# Refining a three-helix minibinder against a papain-family domain

Target, a Peptidase C1A papain C-terminal domain-containing protein from Rhabditida: MSYGPVLACFTLYEDFQHYTSGIYKTDETRSLQLYGHCAKLMGWGEERGVKYWLYANTWGRDWGEHGFFRIDMSEIPEEVVAGVM

Starting binder, a minibinder of 93 residues: SHELNRLVDEFFDKLTALYDLVKANPGDKKIHKKLLKENKDVRKDFRKDMFDEFERMRDQGVISEEYYKQMKKTLDRQLPIFRQQFENFVANH

Here is the predicted structure of the unmutated complex.
């Protein structure tokens, strides 16, 4: 049984607004920090050697990958709500 | 944690439906105003349900009093983010 985060928040950067598909990783040296963003951590995976977090978003079912997004595992959530520590 | 996951899933389903309704009714100020109110109600219900579950977990010894207080504060920091994002979304549609 997994007791990891159920809700995670991180800094949203300008380049995320153009996300449509794939594994996202911000370029902090070229993108402006916009504001915080919260999503539900659904799991994780690996594709072609790249590890990612899988998140559900709240921005509609036609946004991103059917309402989900994947983000490079190096992008660590800044705040979490979790059921057990 | 199963109940926390269920509550968050329910919250996300409701919010996603509201975003979809904004997109389906572009420029409709009456509908958008109603959806802003519904978003607020959904957030208030979610907050109550999550706080109640945190309390039950503390009472059952699953989480400490300190962690219980911390999670409530964390959720109260996170909920305004959902409000702002939806308000911005409505303003741009």
């Amino acid at each position: 049984m997994s007791y990891g985060p159920v809700l995670a928040c991180f800094t949203l950067y300008e380049d995320f607004q153009h996300y449509t598909s794939g594994i996202y990783k911000t370029d902090e040296t070229r993108s402006l920090q916009l504001y915080g963003h919260c999503a539900k951590l659904m799991g994780w995976g690996e594709e072609r050697g790249v590890k990612y977090w899988l998140y559900a978003n709240t921005w509609g079912r036609d946004w991103g990958e059917h309402g989900f997004f994947r983000i490079d595992m190096s992008e660590i959530p800044e705040e979490v709500v979790a059921g057990v520590m | 944690s199963h109940e926390l996951n269920r509550l968050v899933d329910e919250f996300f389903d409701k919010l996603t439906a509201l975003y979809d309704l904004v997109k389906a009714n572009p420029g409709d100020k009456k509908i958008h105003k109603k959806l802003l109110k519904e978003n607020k109600d959904v957030r208030k219900d979610f907050r109550k349900d999550m706080f109640d579950e945190f309390e039950r977990m503390r009472d059952q010894g699953v989480i400490s009093e300190e962690y219980y207080k911390q999670m409530k504060k964390t959720l109260d920091r996170q909920l305004p983010i959902f409000r702002q994002q939806f308000e911005n979304f409505v303003a741009n549609h």

The papain family is best known for its cysteine proteases, and the target sequence shown may be one domain of a longer protein. Every structure described here was computed, and so was every verdict on binding; nothing was measured at the bench.

The target's site combined strands and loops. One strand ran through Val6, Leu7, Ala8 and Cys9, and another from Tyr35 to Lys40. Around them lay a loop with Asn57, Thr58, Trp59, Gly60, Arg61 and Asp62, and an edge running from Glu79 to Gly83. The site was therefore largely greasy, with charges at Lys40, Arg61, Asp62 and Glu79.

The starting binder covered it mainly with helices 1 and 3. On helix 1, the binder's Phe12 sat on Leu7, Ala39, Lys40, Ala56, Asn57 and Thr58, while its Asp9 and Lys23 formed salt bridges with the target's Lys40 and Asp62. On helix 3, the binder's Ile81 sat against Gly36, His37 and Cys38, its Gln85 hydrogen-bonded to His37 and the backbone of Gly36, and its Arg77 paired with Glu79. Helix 2 made only light contact, through Phe54 on Val81.

Each round below was built on the running best, the most favorably predicted design up to that point.

## Round 1: Arg83Lys

This mutation was on helix 3. Outcome of Arg83Lys: predicted to leave the complex with the target unchanged. Neither the arginine nor the lysine held a lasting contact with the target. Both are long and positively charged, so a neutral result was unsurprising. The running best remained the starting design.

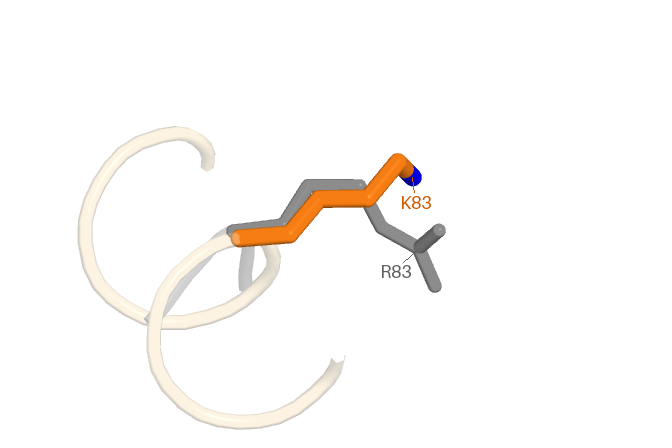
Close-up of Arg83Lys, with the old side chain in gray and the new one in orange; target residues would be blue, but none is close enough to be drawn. Here and below, any dashes link polar atoms that lie close in one sampled model; the description keeps to bonds found in a majority of the models.

## Round 2: Tyr67Glu

This mutation was also on helix 3. In the model, Tyr67Glu rendered the binder less sticky toward the target. Tyr67 had hydrogen-bonded to the backbone of the target's Ala82, and Glu67 made no steady contact. On helix 1, Phe12 also lost its packing on Ala56 and Asn57, and Thr16 its packing on Gly60. The lost hydrogen bond probably contributed. Tyr67 stayed in the running best.

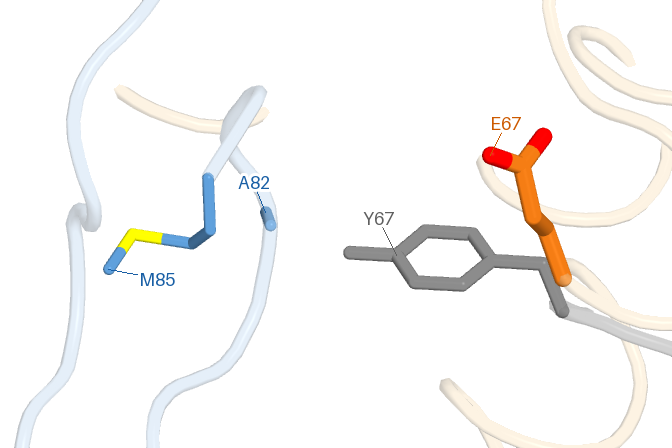
Close-up of Tyr67Glu beside the target's Ala82 and Met85.

## Round 3: Leu4Gln + Asp9Glu + Asp20Glu

All three mutations were on helix 1. With Leu4Gln + Asp9Glu + Asp20Glu, predicted binding weakened. In the running best, Leu4 lightly brushed Val6, Ala82 and Gly83, Asp9 paired with Lys40, and Asp20 paired with Arg61 while lying near the like-charged Asp62. The variant's modelled placement was too uncertain for its new contacts to be read. Glutamate keeps aspartate's charge but is longer, which may have suited these spots less well; the three effects could not be separated. None was carried forward.

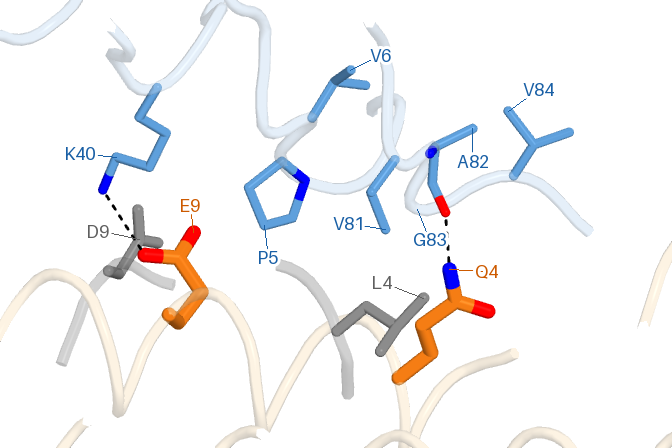
Close-up of Leu4Gln and Asp9Glu near the target's Pro5, Val6, Lys40, Val81, Ala82, Gly83 and Val84.

## Round 4: Thr74Asp

This mutation was on helix 3, at the edge of the site. Looking at Thr74Asp, the predicted binding verdict was unfavorable. Thr74 had packed on the target's Glu79 and Val81; Asp74 only grazed Val80 and Val81. Two neighbors on the binder, Phe54 and Met71, also lost their packing on Val81. A likely reason is that a negative charge fits poorly beside greasy valines and the negatively charged Glu79. Thr74 was kept.

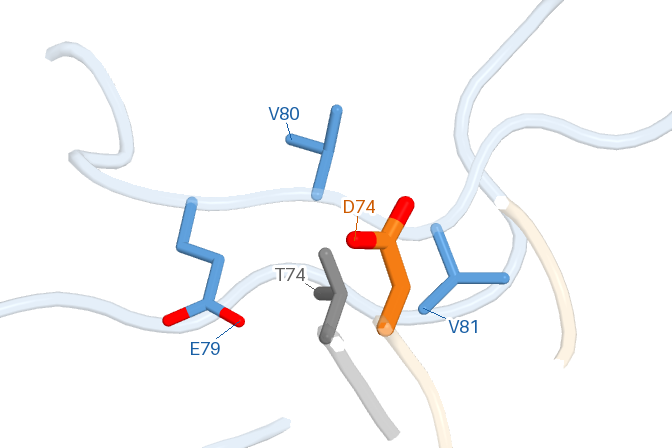
Close-up of Thr74Asp beside the target's Glu79, Val80 and Val81.

## Round 5: Phe11Leu + Glu66Lys

Phe11 was on helix 1 and Glu66 on helix 3. In comparison to the running best, the binder carrying Phe11Leu + Glu66Lys showed a predicted gain in affinity for the target. Neither position touched the target steadily before or after. The new contacts appeared elsewhere on helix 1: Thr16 hydrogen-bonded to the backbone of Asn57, Asp20 packed on Gly60, and Lys23 packed on Asp62. How the two mutations led to these changes is not clear from the contacts, nor is it clear which one mattered. Both were carried forward as the new running best.

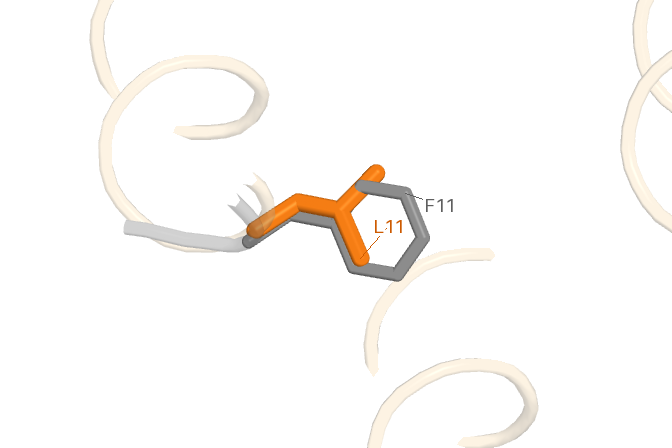
Close-up of Phe11Leu, with no target residue close enough to be drawn.

## Round 6: Phe12Trp + Ile81Val

These mutations altered a large contact residue on each main helix. Outcome of Phe12Trp + Ile81Val: predicted to destabilize the complex with the target by a large margin. Phe12 had covered Leu7, Ala39, Lys40, Ala56, Asn57 and Thr58, and Ile81 had packed on Gly36, His37 and Cys38. The variant could not be placed reliably, so its contacts say nothing. Both replacements stay hydrophobic but change size, one larger and one smaller, so a poorer fit is a reasonable guess. The running best did not change.

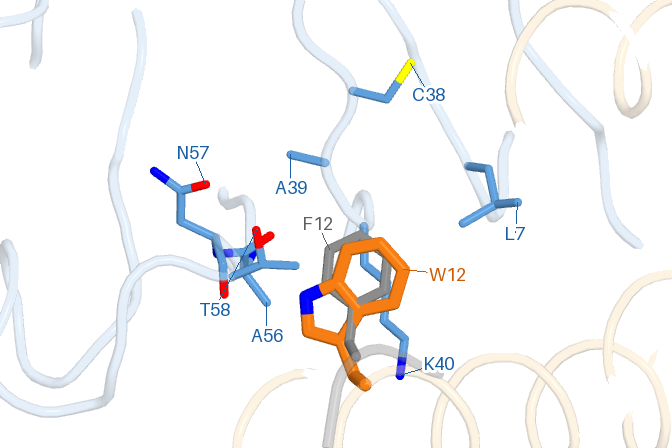
Close-up of Phe12Trp near the target's Leu7, Cys38, Ala39, Lys40, Ala56, Asn57 and Thr58.

## Round 7: Phe12Gln + Phe82Leu + Gln85Phe

Position 12 changed again, this time with two positions on helix 3. In the model, Phe12Gln + Phe82Leu + Gln85Phe rendered the binder far less sticky toward the target. Before the change, Phe12 filled its broad contact patch, Phe82 packed on Leu7 and Cys38, and Gln85 hydrogen-bonded to His37, Trp59 and the backbone of Gly36. No trustworthy placement emerged for the variant. Putting a polar side chain at 12 and removing one at 85 plausibly exchanged suitable chemistry for unsuitable chemistry at both places, but the trio could not be untangled. All three were dropped.

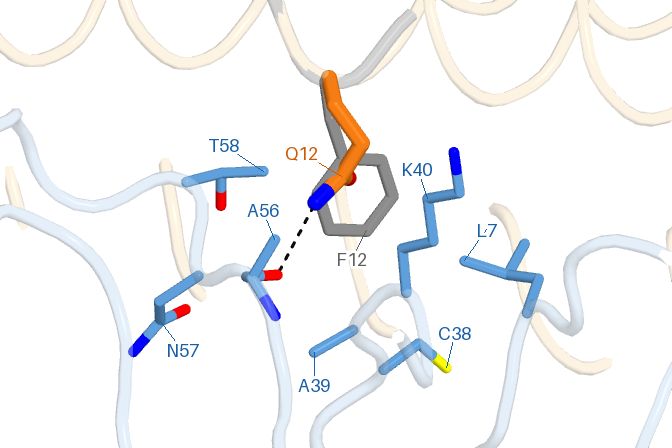
Close-up of Phe12Gln near the target's Leu7, Cys38, Ala39, Lys40, Ala56, Asn57 and Thr58.

## Round 8: Phe12Leu + Leu15Tyr + Tyr19Phe

These three mutations lay along helix 1. With Phe12Leu + Leu15Tyr + Tyr19Phe, predicted binding weakened. Here the contacts could be read. Tyr15 still packed on Thr58, and Phe19 still packed on Thr58 and Trp59, just as their predecessors had. Leu12, however, kept only Lys40 of Phe12's six partners. The smaller side chain probably covered less of the patch, although the other two mutations may have played a part. The running best kept Phe12, Leu15 and Tyr19.

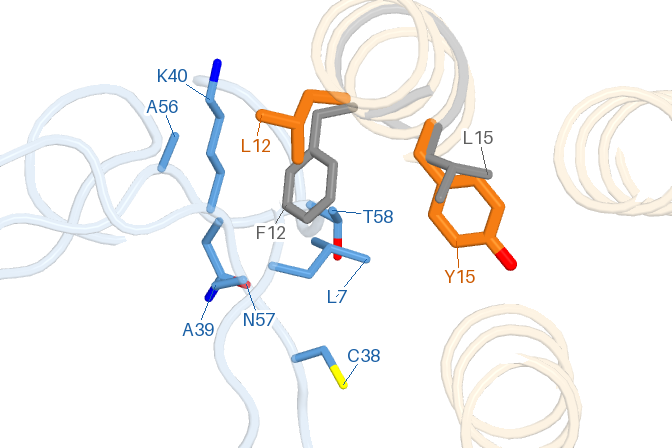
Close-up of Phe12Leu and Leu15Tyr near the target's Leu7, Cys38, Ala39, Lys40, Ala56, Asn57 and Thr58.

## Round 9: Phe82Leu

This helix 3 mutation had appeared in Round 7 and was now tried alone. Looking at Phe82Leu, the predicted binding verdict was favorable. Leu82 packed on Leu7 and Cys38, exactly as Phe82 had. On helix 1, Asn5 exchanged its hydrogen bond to Lys40 for one to the backbone of Pro5, and also packed on Pro5 and Gly4. Asp9 and Phe12 each lost one packing contact. The smaller leucine may simply have fitted better, but the mixed contacts do not settle it. Phe82Leu was carried forward.

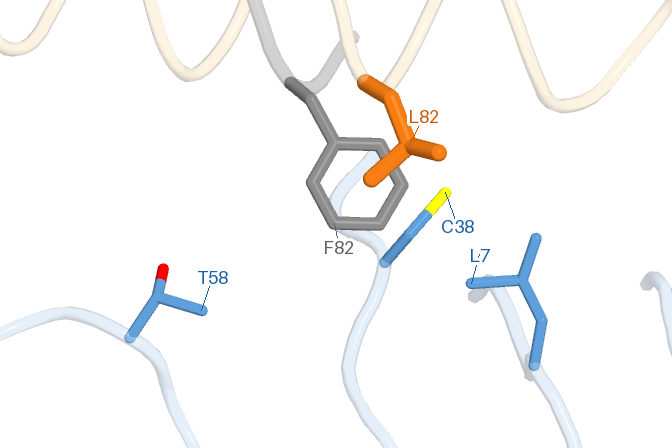
Close-up of Phe82Leu near the target's Leu7, Cys38 and Thr58.

## Round 10: Met50Ile + Leu82Ala

Met50 was on helix 2, and Leu82 was the residue just introduced on helix 3. In comparison to the running best, the binder carrying Met50Ile + Leu82Ala showed no predicted change in affinity for the target. Met50 had only grazed Val81, and Ile50 made no steady contact. Ala82 lost the packing on Leu7 and Cys38. The whole binder shifted, however: Leu4 gained packing on Val6, and Phe12 on Ala56 and Asn57, while Asn5 lost its contacts with Gly4 and Pro5. Those gains may have offset the losses. Neither mutation was adopted.

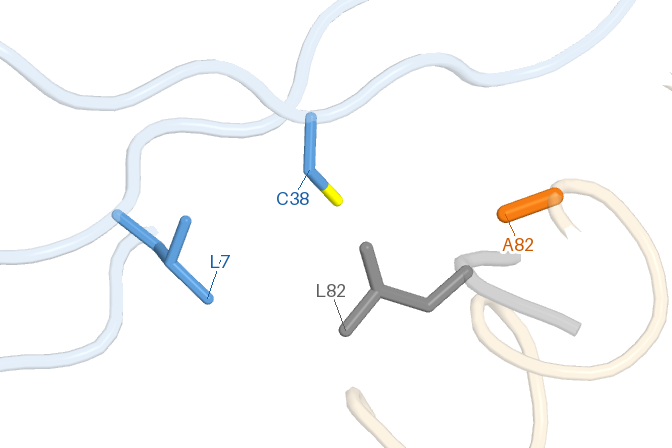
Close-up of Leu82Ala beside the target's Leu7 and Cys38.

## Round 11: Asp9Arg + Gln78Phe + Ile81Ala

One mutation was on helix 1 and two were on helix 3. Outcome of Asp9Arg + Gln78Phe + Ile81Ala: predicted to destabilize the complex with the target strongly. Asp9 had paired with Lys40. Gln78 had hydrogen-bonded to the backbones of Leu7 and Glu79, and Ile81 had packed on Cys9, Gly36, His37 and Cys38. The variant had no dependable placement. Arginine at 9 would put a positive charge near the positive Lys40, one plausible cause among three. The running best was unchanged.

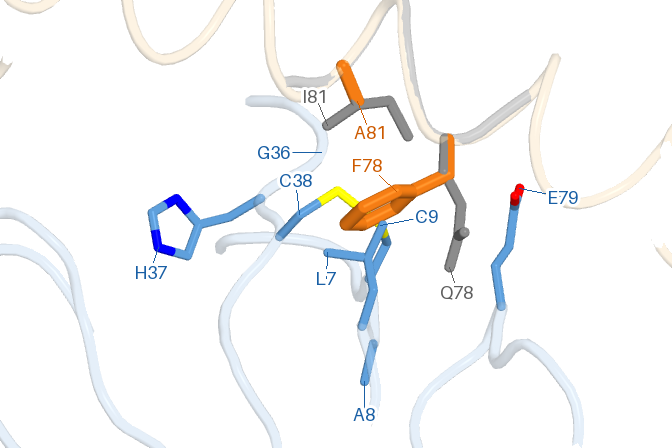
Close-up of Gln78Phe and Ile81Ala, the variant laid onto the earlier design's pose, near the target's Leu7, Ala8, Cys9, Gly36, His37, Cys38 and Glu79.

## Round 12: Gln85His + Phe89Ile

Both mutations were toward the end of helix 3. In the model, Gln85His + Phe89Ile rendered the binder far less sticky toward the target. Gln85 had packed on Cys38 and hydrogen-bonded to its backbone; His85 turned to Trp59 instead. Phe89 had packed on Trp59, and Ile89 made no steady contact. Losing an aromatic partner for the tryptophan probably hurt, though the mutation at 85 could also be responsible. Gln85 and Phe89 were retained.

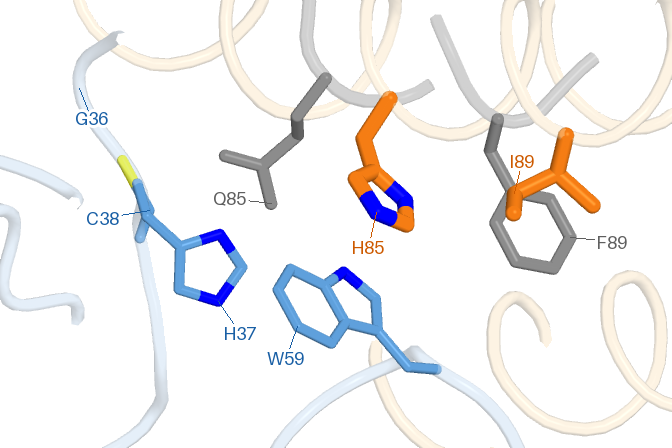
Close-up of Gln85His and Phe89Ile near the target's Gly36, His37, Cys38 and Trp59.

## Round 13: Leu4Ile + Asn5Ile + Lys23Leu

These mutations fell near the two ends of helix 1. With Leu4Ile + Asn5Ile + Lys23Leu, predicted binding weakened. Residue 4 made only faint contact either way. Ile5 lost Asn5's hydrogen bond to the backbone of Pro5, and Leu23 lost both the salt bridge with Asp62 and the hydrogen bond to the backbone of Trp59. Replacing polar partners with greasy side chains is the likeliest reason, with no way to divide the blame. The running best stood.

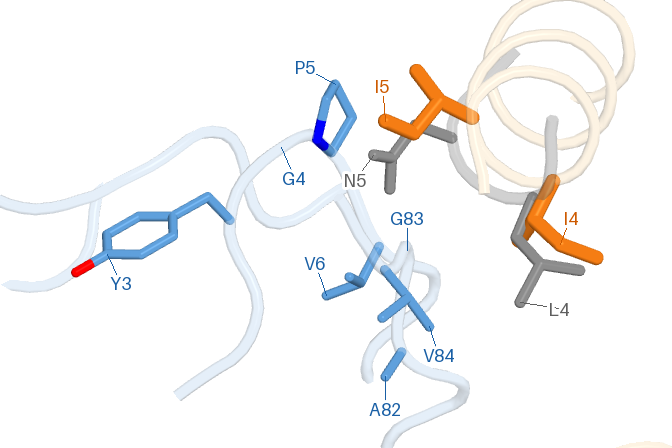
Close-up of Leu4Ile and Asn5Ile near the target's Tyr3, Gly4, Pro5, Val6, Ala82, Gly83 and Val84.

## Round 14: Thr16Ile + Tyr67Glu + Arg83Lys

This round joined a new helix 1 mutation to two seen earlier on helix 3. Looking at Thr16Ile + Tyr67Glu + Arg83Lys, the predicted binding verdict was favorable. Ile16 packed on Thr58, which Thr16 had only skimmed. Glu67 gave up Tyr67's packing on Ala82, and position 83 remained out of contact. The added greasy surface at 16 may have helped, but the mutations were not separated. Tyr67Glu had been unfavorable alone in the starting design, so its effect may depend on its surroundings. All three were carried forward.

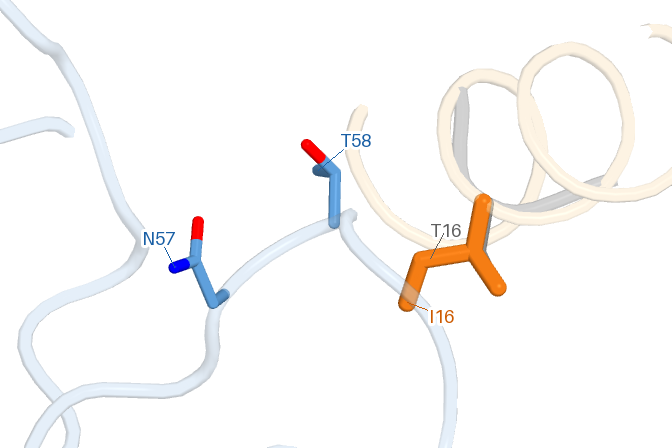
Close-up of Thr16Ile beside the target's Asn57 and Thr58.

## Round 15: Glu55Lys

This mutation was on helix 2. In comparison to the running best, the binder carrying Glu55Lys showed no predicted change in affinity for the target. The charge was reversed, but neither side chain had a steady partner on the target, which probably explains the lack of effect. Glu55 was kept.

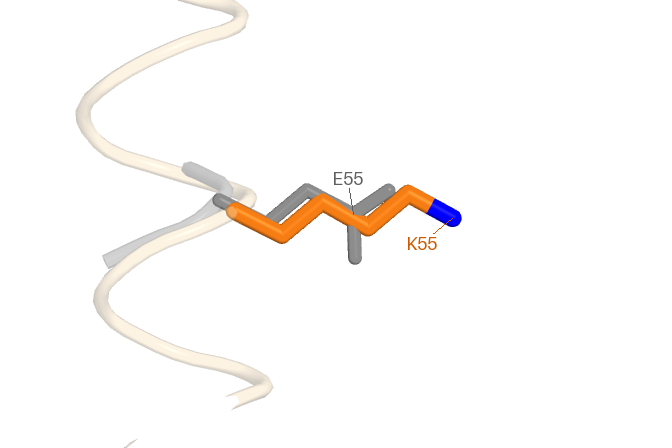
Close-up of Glu55Lys, with no target residue close enough to be drawn.

## Round 16: Gln78Phe + Leu82Tyr + Phe89Met

All three mutations were on helix 3. Outcome of Gln78Phe + Leu82Tyr + Phe89Met: predicted to destabilize the complex with the target by a wide margin. Phe78 actually touched more residues than Gln78, adding Cys38 and Val81, but lost the hydrogen bond to the backbone of Glu79. Tyr82 lost Leu7, Met89 lost Trp59, and the neighboring Ile81 lost His37 and Cys38. Bulkier side chains at 78 and 82 may have disturbed the fit around Ile81. None was adopted.

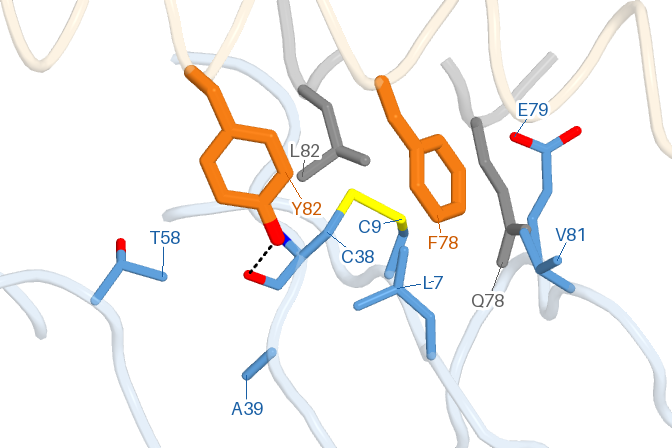
Close-up of Gln78Phe and Leu82Tyr near the target's Leu7, Cys9, Cys38, Ala39, Thr58, Glu79 and Val81.

## Round 17: Val8Ile + Ile16Asp

Both mutations were on helix 1. In the model, Val8Ile + Ile16Asp rendered the binder no more or less sticky toward the target. Ile8 packed on Pro5, Val6 and Lys40, just as Val8 had. Asp16 only skimmed Asn57 and Thr58, where Ile16 had packed on Thr58. Packing at 16 therefore appeared dispensable here, unless Val8Ile masked a small loss. The running best kept Val8 and Ile16.

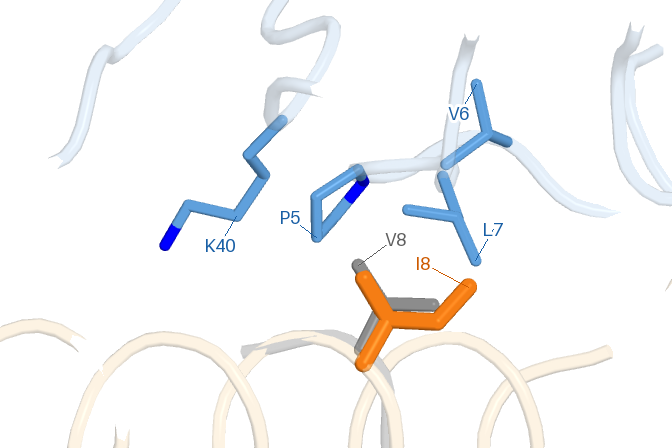
Close-up of Val8Ile near the target's Pro5, Val6, Leu7 and Lys40.

## Round 18: Thr74Val

This mutation returned to the helix 3 position tested in Round 4. With Thr74Val, predicted binding held steady. Thr74 now only skimmed Glu79 and Val80, while Val74 packed on Val81. Valine is uncharged and close to threonine in size, so it plausibly avoided the problem aspartate had posed, without adding a measurable benefit in the prediction. Thr74 stayed.

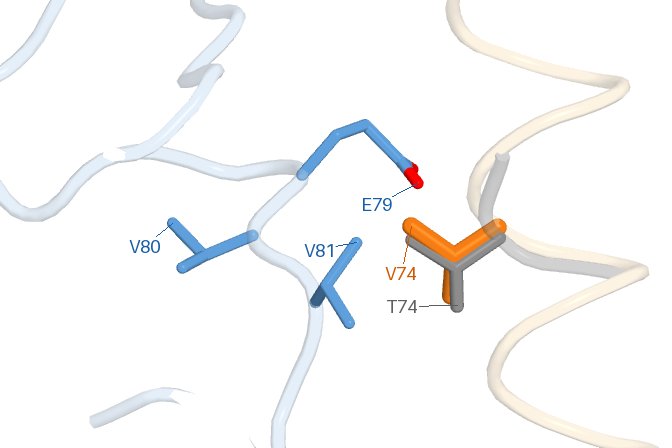
Close-up of Thr74Val beside the target's Glu79, Val80 and Val81.

## Round 19: Val62Ile

This mutation was in a loop of the binder. Looking at Val62Ile, the predicted binding verdict was neutral. Neither side chain made a steady contact with the target, and the two are chemically alike. Val62 was kept.

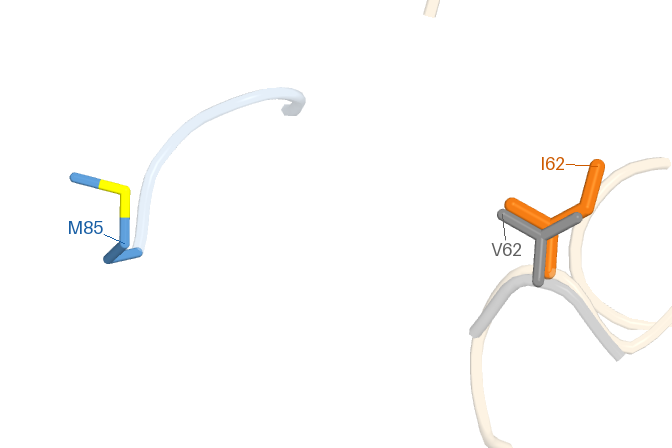
Close-up of Val62Ile, with the target's Met85 drawn.

## The best design

The overall best was the design reached in Round 14. It carried Phe11Leu, Thr16Ile, Glu66Lys, Tyr67Glu, Phe82Leu and Arg83Lys, and was predicted to bind far better than the starting design, with a confidently modelled interface.

Final binder sequence: SHELNRLVDELFDKLIALYDLVKANPGDKKIHKKLLKENKDVRKDFRKDMFDEFERMRDQGVISEKEYKQMKKTLDRQLPILKQQFENFVANH

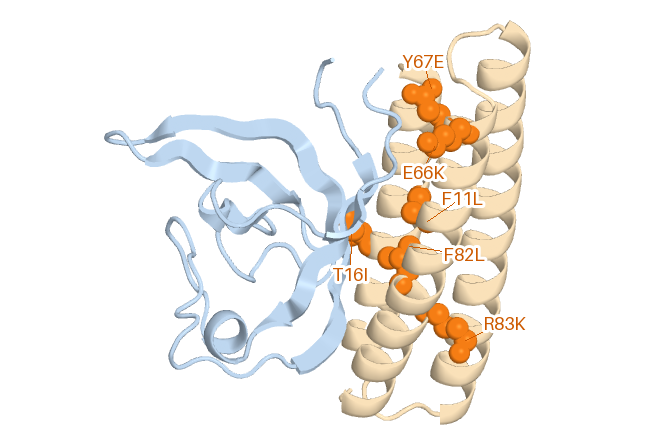
The whole final complex, with the target in pale blue, the binder in pale orange, and the side chains that differ from the start as orange spheres.

## What this target wants from a binder

The predictions favor a binder that lays two helices across the site, greasy in the middle and polar or charged at chosen points around it.

On helix 1, they favor phenylalanine at 12, over the target's Leu7, Ala39, Lys40 and Thr58. Tryptophan, glutamine and leucine all appeared in weakened designs, though always with other mutations. An acid at 9 suits Lys40 and a lysine at 23 suits Asp62; replacements there also fared poorly, but only in combinations. Position 8 accepts a small greasy residue, valine or isoleucine. Position 16 looks flexible: isoleucine arrived with a gain, yet aspartate alongside Val8Ile cost nothing.

On helix 3, leucine at 82 has the clearest support, since replacing phenylalanine with it helped on its own. The predictions also favor isoleucine at 81 against the strand around Cys38, glutamine at 78 and 85 for hydrogen bonds to the target's backbone, and phenylalanine at 89 against Trp59. Every departure from these four came in a group that lost ground, so the support is consistent but not isolated. Arg77 pairs with Glu79 and was never varied.

The predictions advise against a negative charge at 74, near Glu79, where valine was harmless. They also caution against trading the polar side chains at 78 and 85 for aromatic ones. Position 67 depends on context, because glutamate there was unfavorable alone but later part of an improving group.

Finally, residues away from the target deserve an open mind. Changes at 55, 62 and 83 were neutral when made alone, yet Phe11Leu + Glu66Lys brought a predicted gain without either residue touching the target.